Changing a minibinder against 4'-phosphopantetheinyl transferase

The target is a 4'-phosphopantetheinyl transferase from Micromonosporaceae.

Target sequence: MDVRWSAVTDEVAPYAFTPAELRRAESFRFAADRDAYLAAHALVRDCAAALLGADPAVLTLTHLCPDCGDTEHGRPIIEGVHVSLSHTRTHVAAAAADRLIGVDIEETGREDVPDSVLAPGERGDGPSRLRRWVLKEALVKVGATSLDGLAGVDLSHVDTDGRFRWRDWDLDVSLVDGGRARLGVAVA

Starting binder: MIKEYTEEEYEEILETAKFAFKRYMRRELGEEISEEELDELFEIFKEIQGGNLNPMLDFLKPAYIY

Co-folded model of the target and the binder:
Amino acid sequence: MDVRWSAVTDEVAPYAFTPAELRRAESFRFAADRDAYLAAHALVRDCAAALLGADPAVLTLTHLCPDCGDTEHGRPIIEGVHVSLSHTRTHVAAAAADRLIGVDIEETGREDVPDSVLAPGERGDGPSRLRRWVLKEALVKVGATSLDGLAGVDLSHVDTDGRFRWRDWDLDVSLVDGGRARLGVAVA
Amino acid sequence: MIKEYTEEEYEEILETAKFAFKRYMRRELGEEISEEELDELFEIFKEIQGGNLNPMLDFLKPAYIY
């Protein structure tokens, strides 16, 4: 598998973004959010290209909603691999694998994760809560759980950064960019 | 699928939905939006959905936020 992250800059890779991606990028109110969106969509092409032995500049990214089958939103699709991406205004993450994979990246020092997201044994300080949130979000992205099921996902054994297992999923959580962001990965 | 929730489940999941909603709205409206504005927007969103968690959660699925 290939997992990458980057801080957002105003430099955009010269990749073959689709008309749908360009329309979505133009819909953001602020340039920083548009830049983060395009950076994530470039980075996921880099991850996919590494696994496929392909040129990232020519990879096509489409969407498919697993619930309704719509192609204007939903899970990102690159033919031949499983992909996932995440962005905030300041950081982006992407992954590619030969099996279902999900990633989530969050800025450290943001809002506290509420008790409602956590199983009873998961309560703790801000860093420990964010560690669980990024992993649970990655699990939602692969369909292993849902927003209404998060309190039932007990990751109390994830009490540090590192590699863990939950049911049939491999989890990885780490600090990146000098501690400015936290990256969570879930892979089948 | 339409789910039914107990009162305790409803209140718990509503808090999760609010947290996910605020993340989504910061992405759409920018990081400068205040917590008070986000609280007001969530109440409007909840009212539009009739307080029903099913359509609220459908809107907030991470697959729709990308």

None of these binders has been made or tested; all structures and outcomes are computed.

Round 1 changes the binder's isoleucine 13 to valine and alanine 20 to valine. The variant is predicted to bind more strongly than the start and becomes the incumbent. Position 13 still rests against target Asp148, while position 20 trades contact with target Leu147 for a light touch on both Leu147 and Trp133. Binder Ile65 newly meets target Glu137 and Val140, but salt bridges disappear elsewhere, so the contacts do not clearly explain the gain.

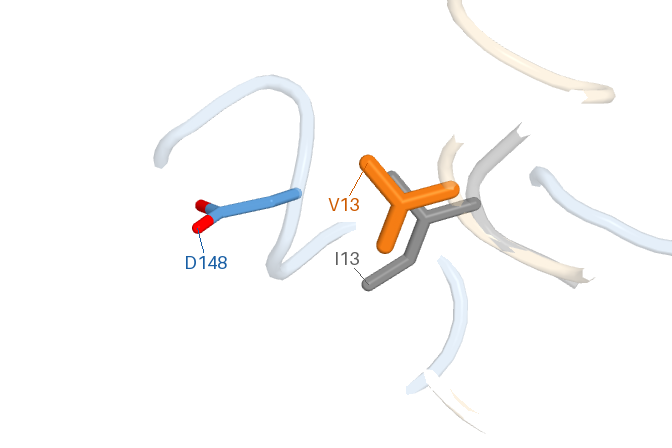
Isoleucine 13 to valine beside target Asp148, with the old side chain gray, the new orange and the target blue. Throughout, dashed lines are the polar contacts of just the one model drawn; the description keeps to bonds found in a majority of the models.

Round 2 changes tyrosine 5 to asparagine and glutamate 15 to tyrosine. Modelled engagement of the target is far worse than the incumbent's. The short Asn5 loses tyrosine's packing and hydrogen bond with target Asp148, and binder Lys3 loses its salt bridge there. Tyr15 keeps target Pro114 but releases Ser116. Either loss could matter.

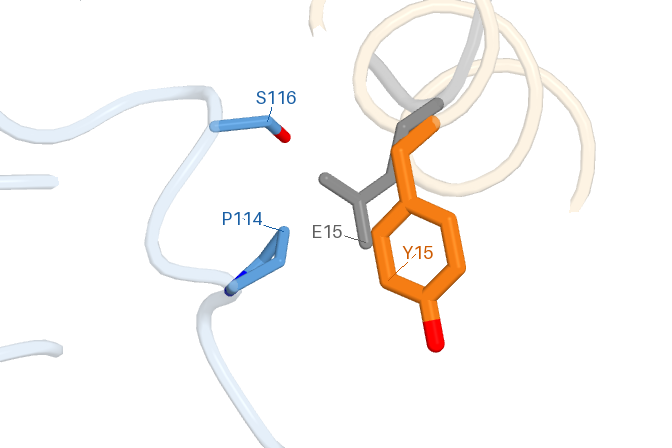
Glutamate 15 to tyrosine, with target Pro114 and Ser116.

Round 3 changes glutamate 12 to arginine and phenylalanine 19 to arginine. This binder is expected to hold far more loosely. Phe19, on the first helix, lies against target Asp112, Val113, Pro114 and Trp133. Arginine forms a salt bridge to Asp112 but leaves Val113, and a charge may suit this largely nonpolar patch poorly. Arg12, which adds contact with target Ala151, could also contribute.

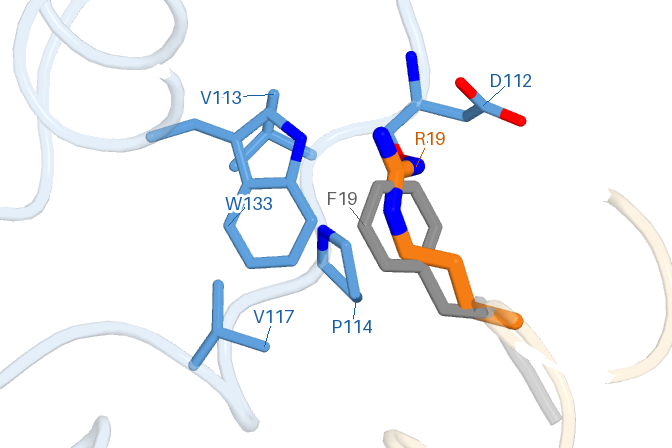
Phenylalanine 19 to arginine, with target Asp112, Val113, Pro114 and Trp133.

Round 4 changes arginine 23 to lysine and proline 62 to asparagine. Predicted binding is up, and both changes carry forward. Lys23 keeps the salt bridge to target Glu106, drops the one to Asp112 and settles against Trp133, whose ring may suit lysine's hydrocarbon stem. Asn62 contacts target His73 as proline does. Neither change can be credited alone.

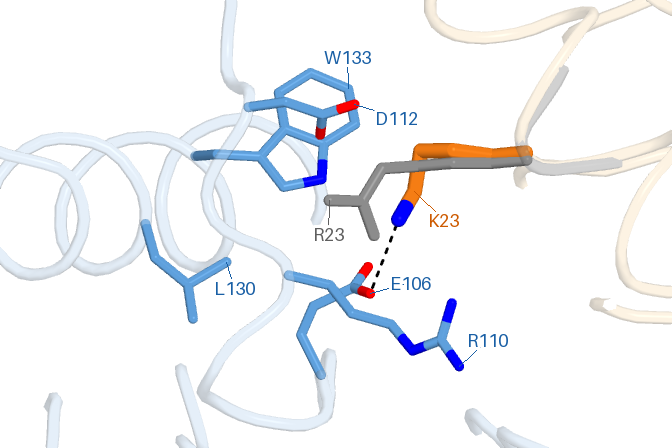
Arginine 23 to lysine, with target Glu106, Asp112 and Trp133.

Round 5 changes glycine 30 to tyrosine and tyrosine 66 to glutamine. With these in place, computed binding falls sharply. The terminal Tyr66 spans target Pro66, Gly74, Arg75 and Lys141, whereas glutamine reaches only His73 and Gly74. Tyr30 adds packing against target Phe28, Asp33 and Arg89, but binder Glu31 loses its salt bridge to target Arg110. The losses seem to outweigh the new packing.

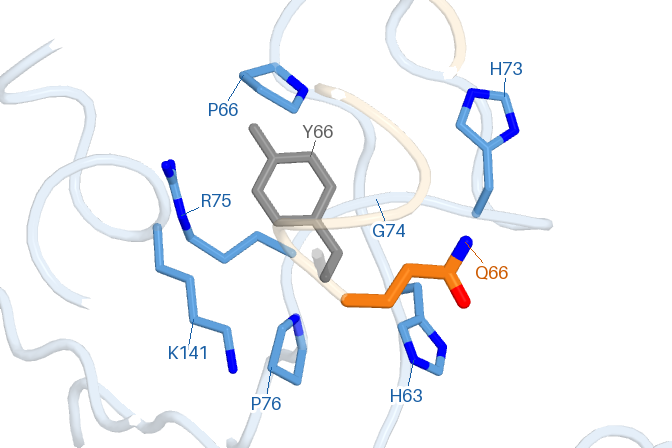
Tyrosine 66 to glutamine, with target Pro66, His73, Gly74, Arg75 and Lys141.

Round 6 changes glutamate 32 to aspartate and tyrosine 64 to asparagine. According to the prediction, the variant binds worse than the incumbent. Glu32 only grazes target Arg89, and Tyr64 target Glu106 and Glu137; their shorter replacements hold no lasting contact. Binder Tyr66 also leaves target Lys141, so some of the cost may be indirect.

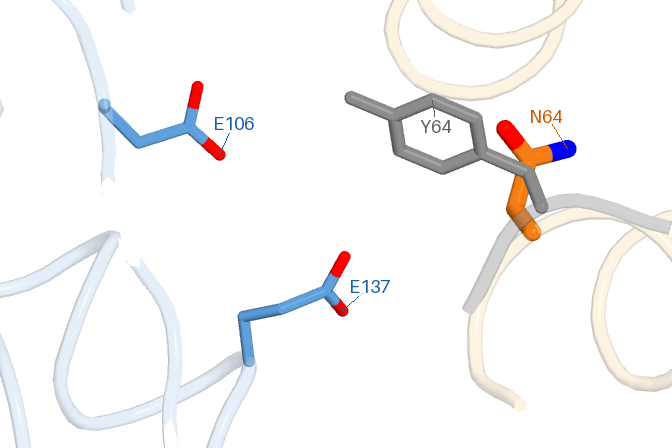
Tyrosine 64 to asparagine, with target Glu106 and Glu137.

Round 7 changes valine 13 to glutamine, phenylalanine 19 to lysine, glutamate 31 to tryptophan and lysine 61 to glutamine. In the model, the variant seems to bind far less strongly. Lys19, like arginine before it, loses target Val113. Positions 31 and 61 exchange salt bridges with target Arg110 and Asp67 for packing and hydrogen bonds elsewhere. Gln13 only brushes target Asp148, which binder Lys3 and Tyr5 release. The damage may be spread across these sites.

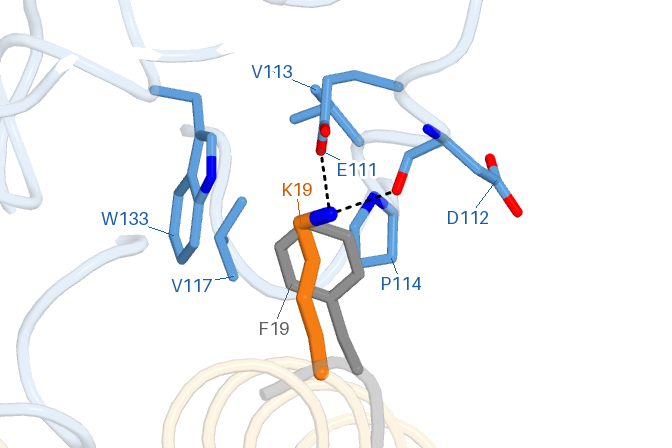
Phenylalanine 19 to lysine, with target Asp112, Val113, Pro114 and Trp133.

Round 8 changes valine 13 to isoleucine and arginine 27 to glutamine. The target is predicted to be engaged about as well as by the incumbent, which stays. Either residue at 13 contacts target Asp148. Gln27 removes a positive charge near target Arg24 and shifts from target His87 to Phe28, effects that may roughly cancel.

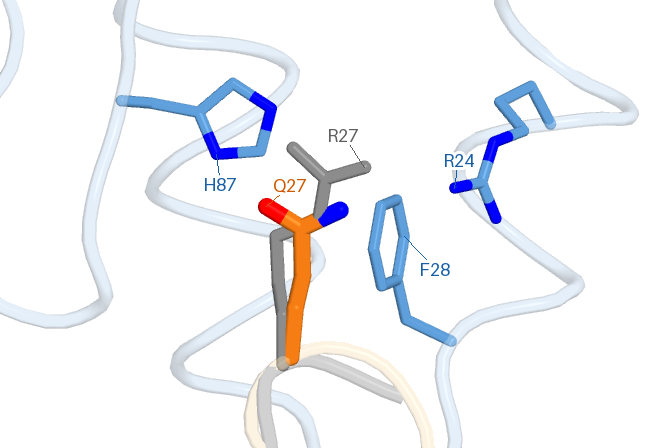
Arginine 27 to glutamine, with target Arg24, Phe28 and His87.

Round 9 changes arginine 27 to lysine and glutamate 31 to serine. The expected result is looser binding. Lys27 only skims target His87, which arginine leans against. Ser31 hydrogen-bonds to target Arg89 but gives up the salt bridge to Arg110, plausibly a poor trade among positively charged loop residues.

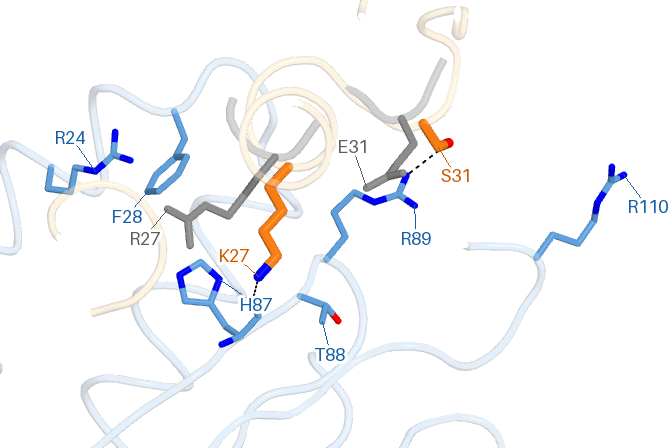
Arginine 27 to lysine and glutamate 31 to serine, with target His87, Arg89 and Arg110.

Round 10 changes valine 13 to isoleucine, methionine 25 to lysine, arginine 27 to glutamine and alanine 63 to asparagine. The computed call is that binding is up, making this the incumbent. Ile13 stays on target Asp148, Gln27 hydrogen-bonds to the backbone of target His87, and Asn63 reaches target His73 where alanine has no stable partner. Binder Lys23 and Tyr24 both engage target Glu137. Since the changes at 13 and 27 are together neutral in round 8, adding Lys25 and Asn63 appears decisive. Only Asn63 steadily contacts the target, but their effects are not separated.

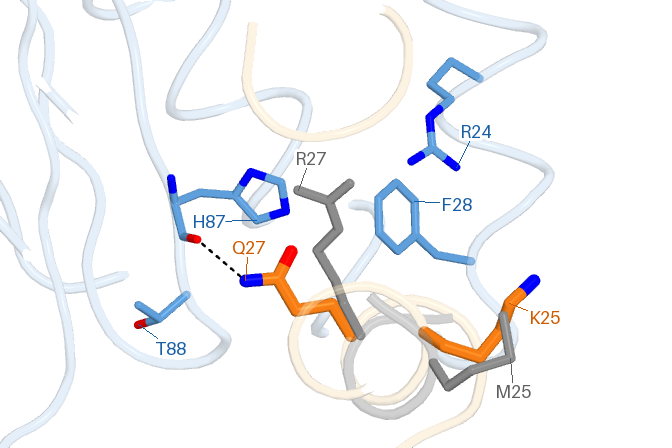
Arginine 27 to glutamine and methionine 25 to lysine, with target Arg24, Phe28 and His87.

Round 11 changes phenylalanine 19 to tryptophan, leucine 29 to asparagine, glutamate 32 to methionine and tyrosine 64 to histidine. Predicted binding falls steeply. Trp19 keeps phenylalanine's partners and adds hydrogen bonds to target Asp112, yet binder Val20 loses target Trp133, and binder Glu28 its backbone bond to target Arg29. The other changed positions touch little before or after. The larger ring, or asparagine's poor fit in helices, may disturb the first helix.

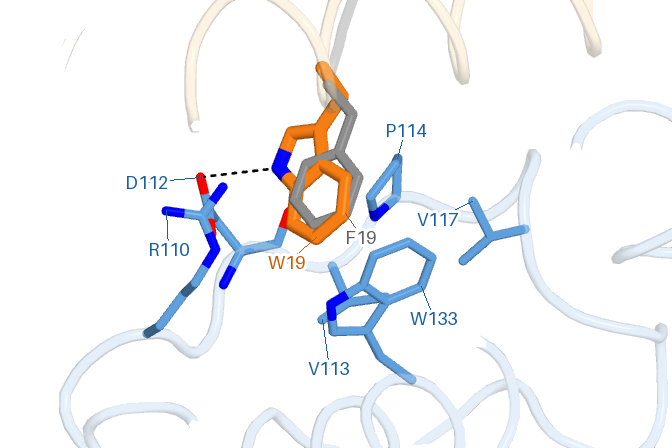
Phenylalanine 19 to tryptophan, with target Arg110, Asp112, Pro114 and Trp133.

Round 12 changes glutamate 31 to tyrosine, asparagine 62 to tyrosine, tyrosine 64 to tryptophan and isoleucine 65 to glutamine. The prediction has this variant binding far worse. Tyr31 forfeits the bridge to target Arg110, and Tyr62 swaps hydrogen bonds with target Asp67 and Gly74 for Asp70 and His73. Gln65 bonds to target His87, leaving isoleucine's seat among target Glu137, Val140, Lys141 and Leu147. Trp64 covers much of that surface, apparently without compensating.

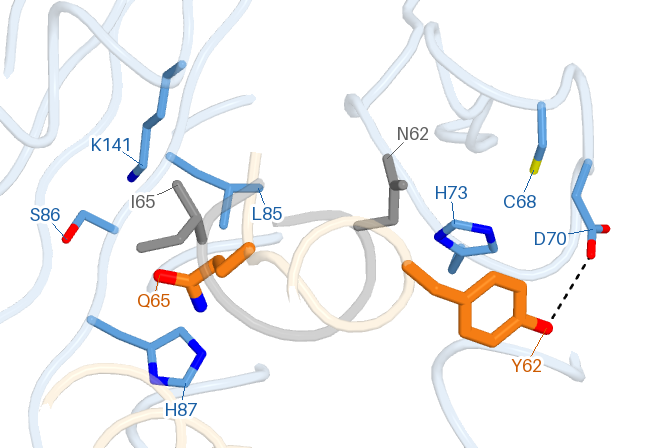
Asparagine 62 to tyrosine and isoleucine 65 to glutamine, with target Asp70, His73 and His87.

Round 13 changes glutamine 27 to phenylalanine and asparagine 62 to serine. As modelled, the variant seems to bind much less strongly. Phe27 lies against target Phe28 and His87 but lacks glutamine's hydrogen bond. Ser62 retains the bonds to target Asp67 and Gly74 while losing packing against Cys65, His73 and Gly74, hinting that asparagine's shape matters too.

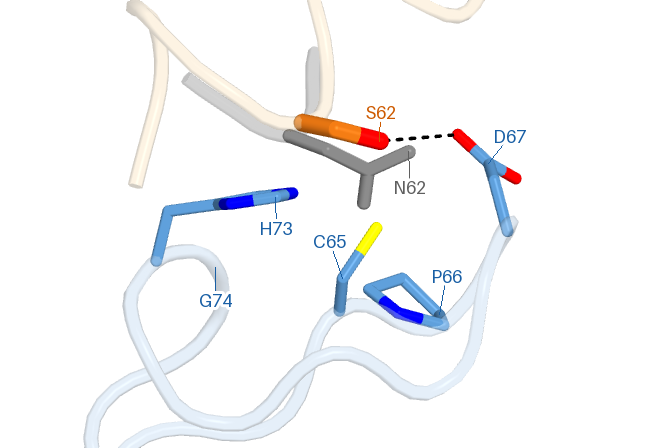
Asparagine 62 to serine, with target Cys65, Asp67, His73 and Gly74.

Round 14 changes leucine 57 to asparagine, leucine 60 to isoleucine, lysine 61 to histidine and tyrosine 66 to asparagine. Computed engagement is far worse than the incumbent's. Ile60 sits more firmly on target Leu147, but Asn57 loses target Asp148, His61 loses the bridge to target Asp67, and Asn66 keeps only target Gly74. As in round 5, an amide seems a poor substitute for the terminal ring.

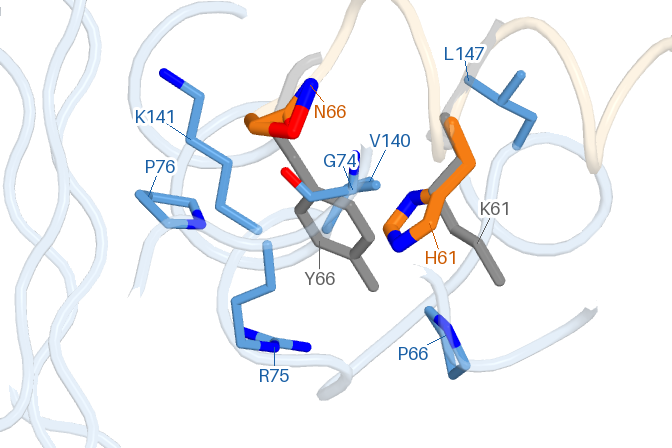
Tyrosine 66 to asparagine and lysine 61 to histidine, with target Gly74, Arg75, Val140 and Lys141.

Round 15 changes leucine 29 to tyrosine and glutamate 31 to methionine. This binder is predicted to hold more loosely. Position 29 only grazes the target either way, while neutral Met31 loses target Arg89 and Arg110, the likelier cost. Binder Lys23 and Tyr24 also release target Glu137.

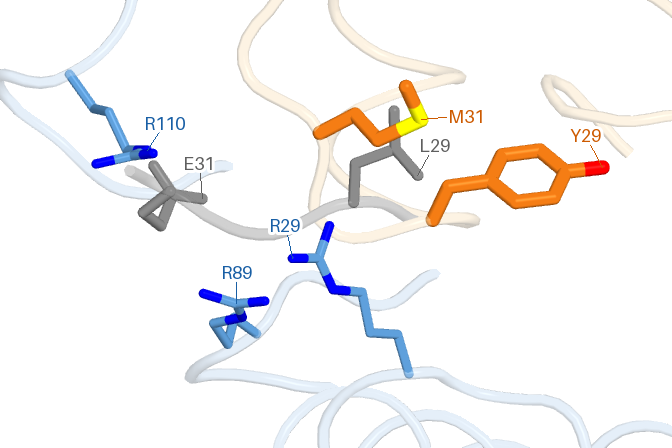
Leucine 29 to tyrosine and glutamate 31 to methionine, with target Arg29, Arg89 and Arg110.

The best design overall comes from round 10 and is predicted to bind far better than the start, with a confidently modelled interface. It carries Val20, Lys23, Lys25, Gln27, Asn62 and Asn63, with Ile13 restored.

Final binder: MIKEYTEEEYEEILETAKFVFKKYKRQELGEEISEEELDELFEIFKEIQGGNLNPMLDFLKNNYIY

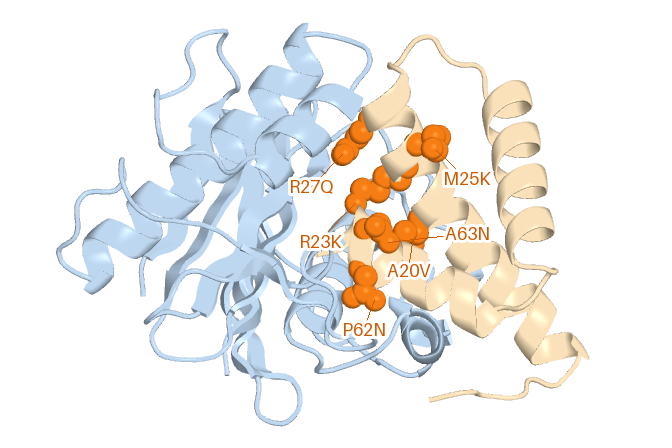
The final complex, with the target pale blue, the binder pale orange and side chains that differ from the start as orange spheres.

Because changes come in groups, each position's preference is an inference. On the binder's first helix, the predictions favor phenylalanine at 19 and a small nonpolar residue at 20 against target Trp133, lysine at 23 between target Glu106 and Glu137, and glutamine at 27 beside target His87. They also favor keeping binder Lys3 and Tyr5 on target Asp148, and glutamate at 31 facing target Arg110.

Near the binder's C terminus, they favor lysine at 61 for target Asp67, asparagines at 62 and 63 along the target's His73 loop, nonpolar isoleucine at 65 by target Val140 and Leu147, and tyrosine at 66. They disfavor designs with a positive charge or larger ring at 19, a neutral residue at 31, or a small amide replacing Tyr5 or Tyr66, even when new contacts appear.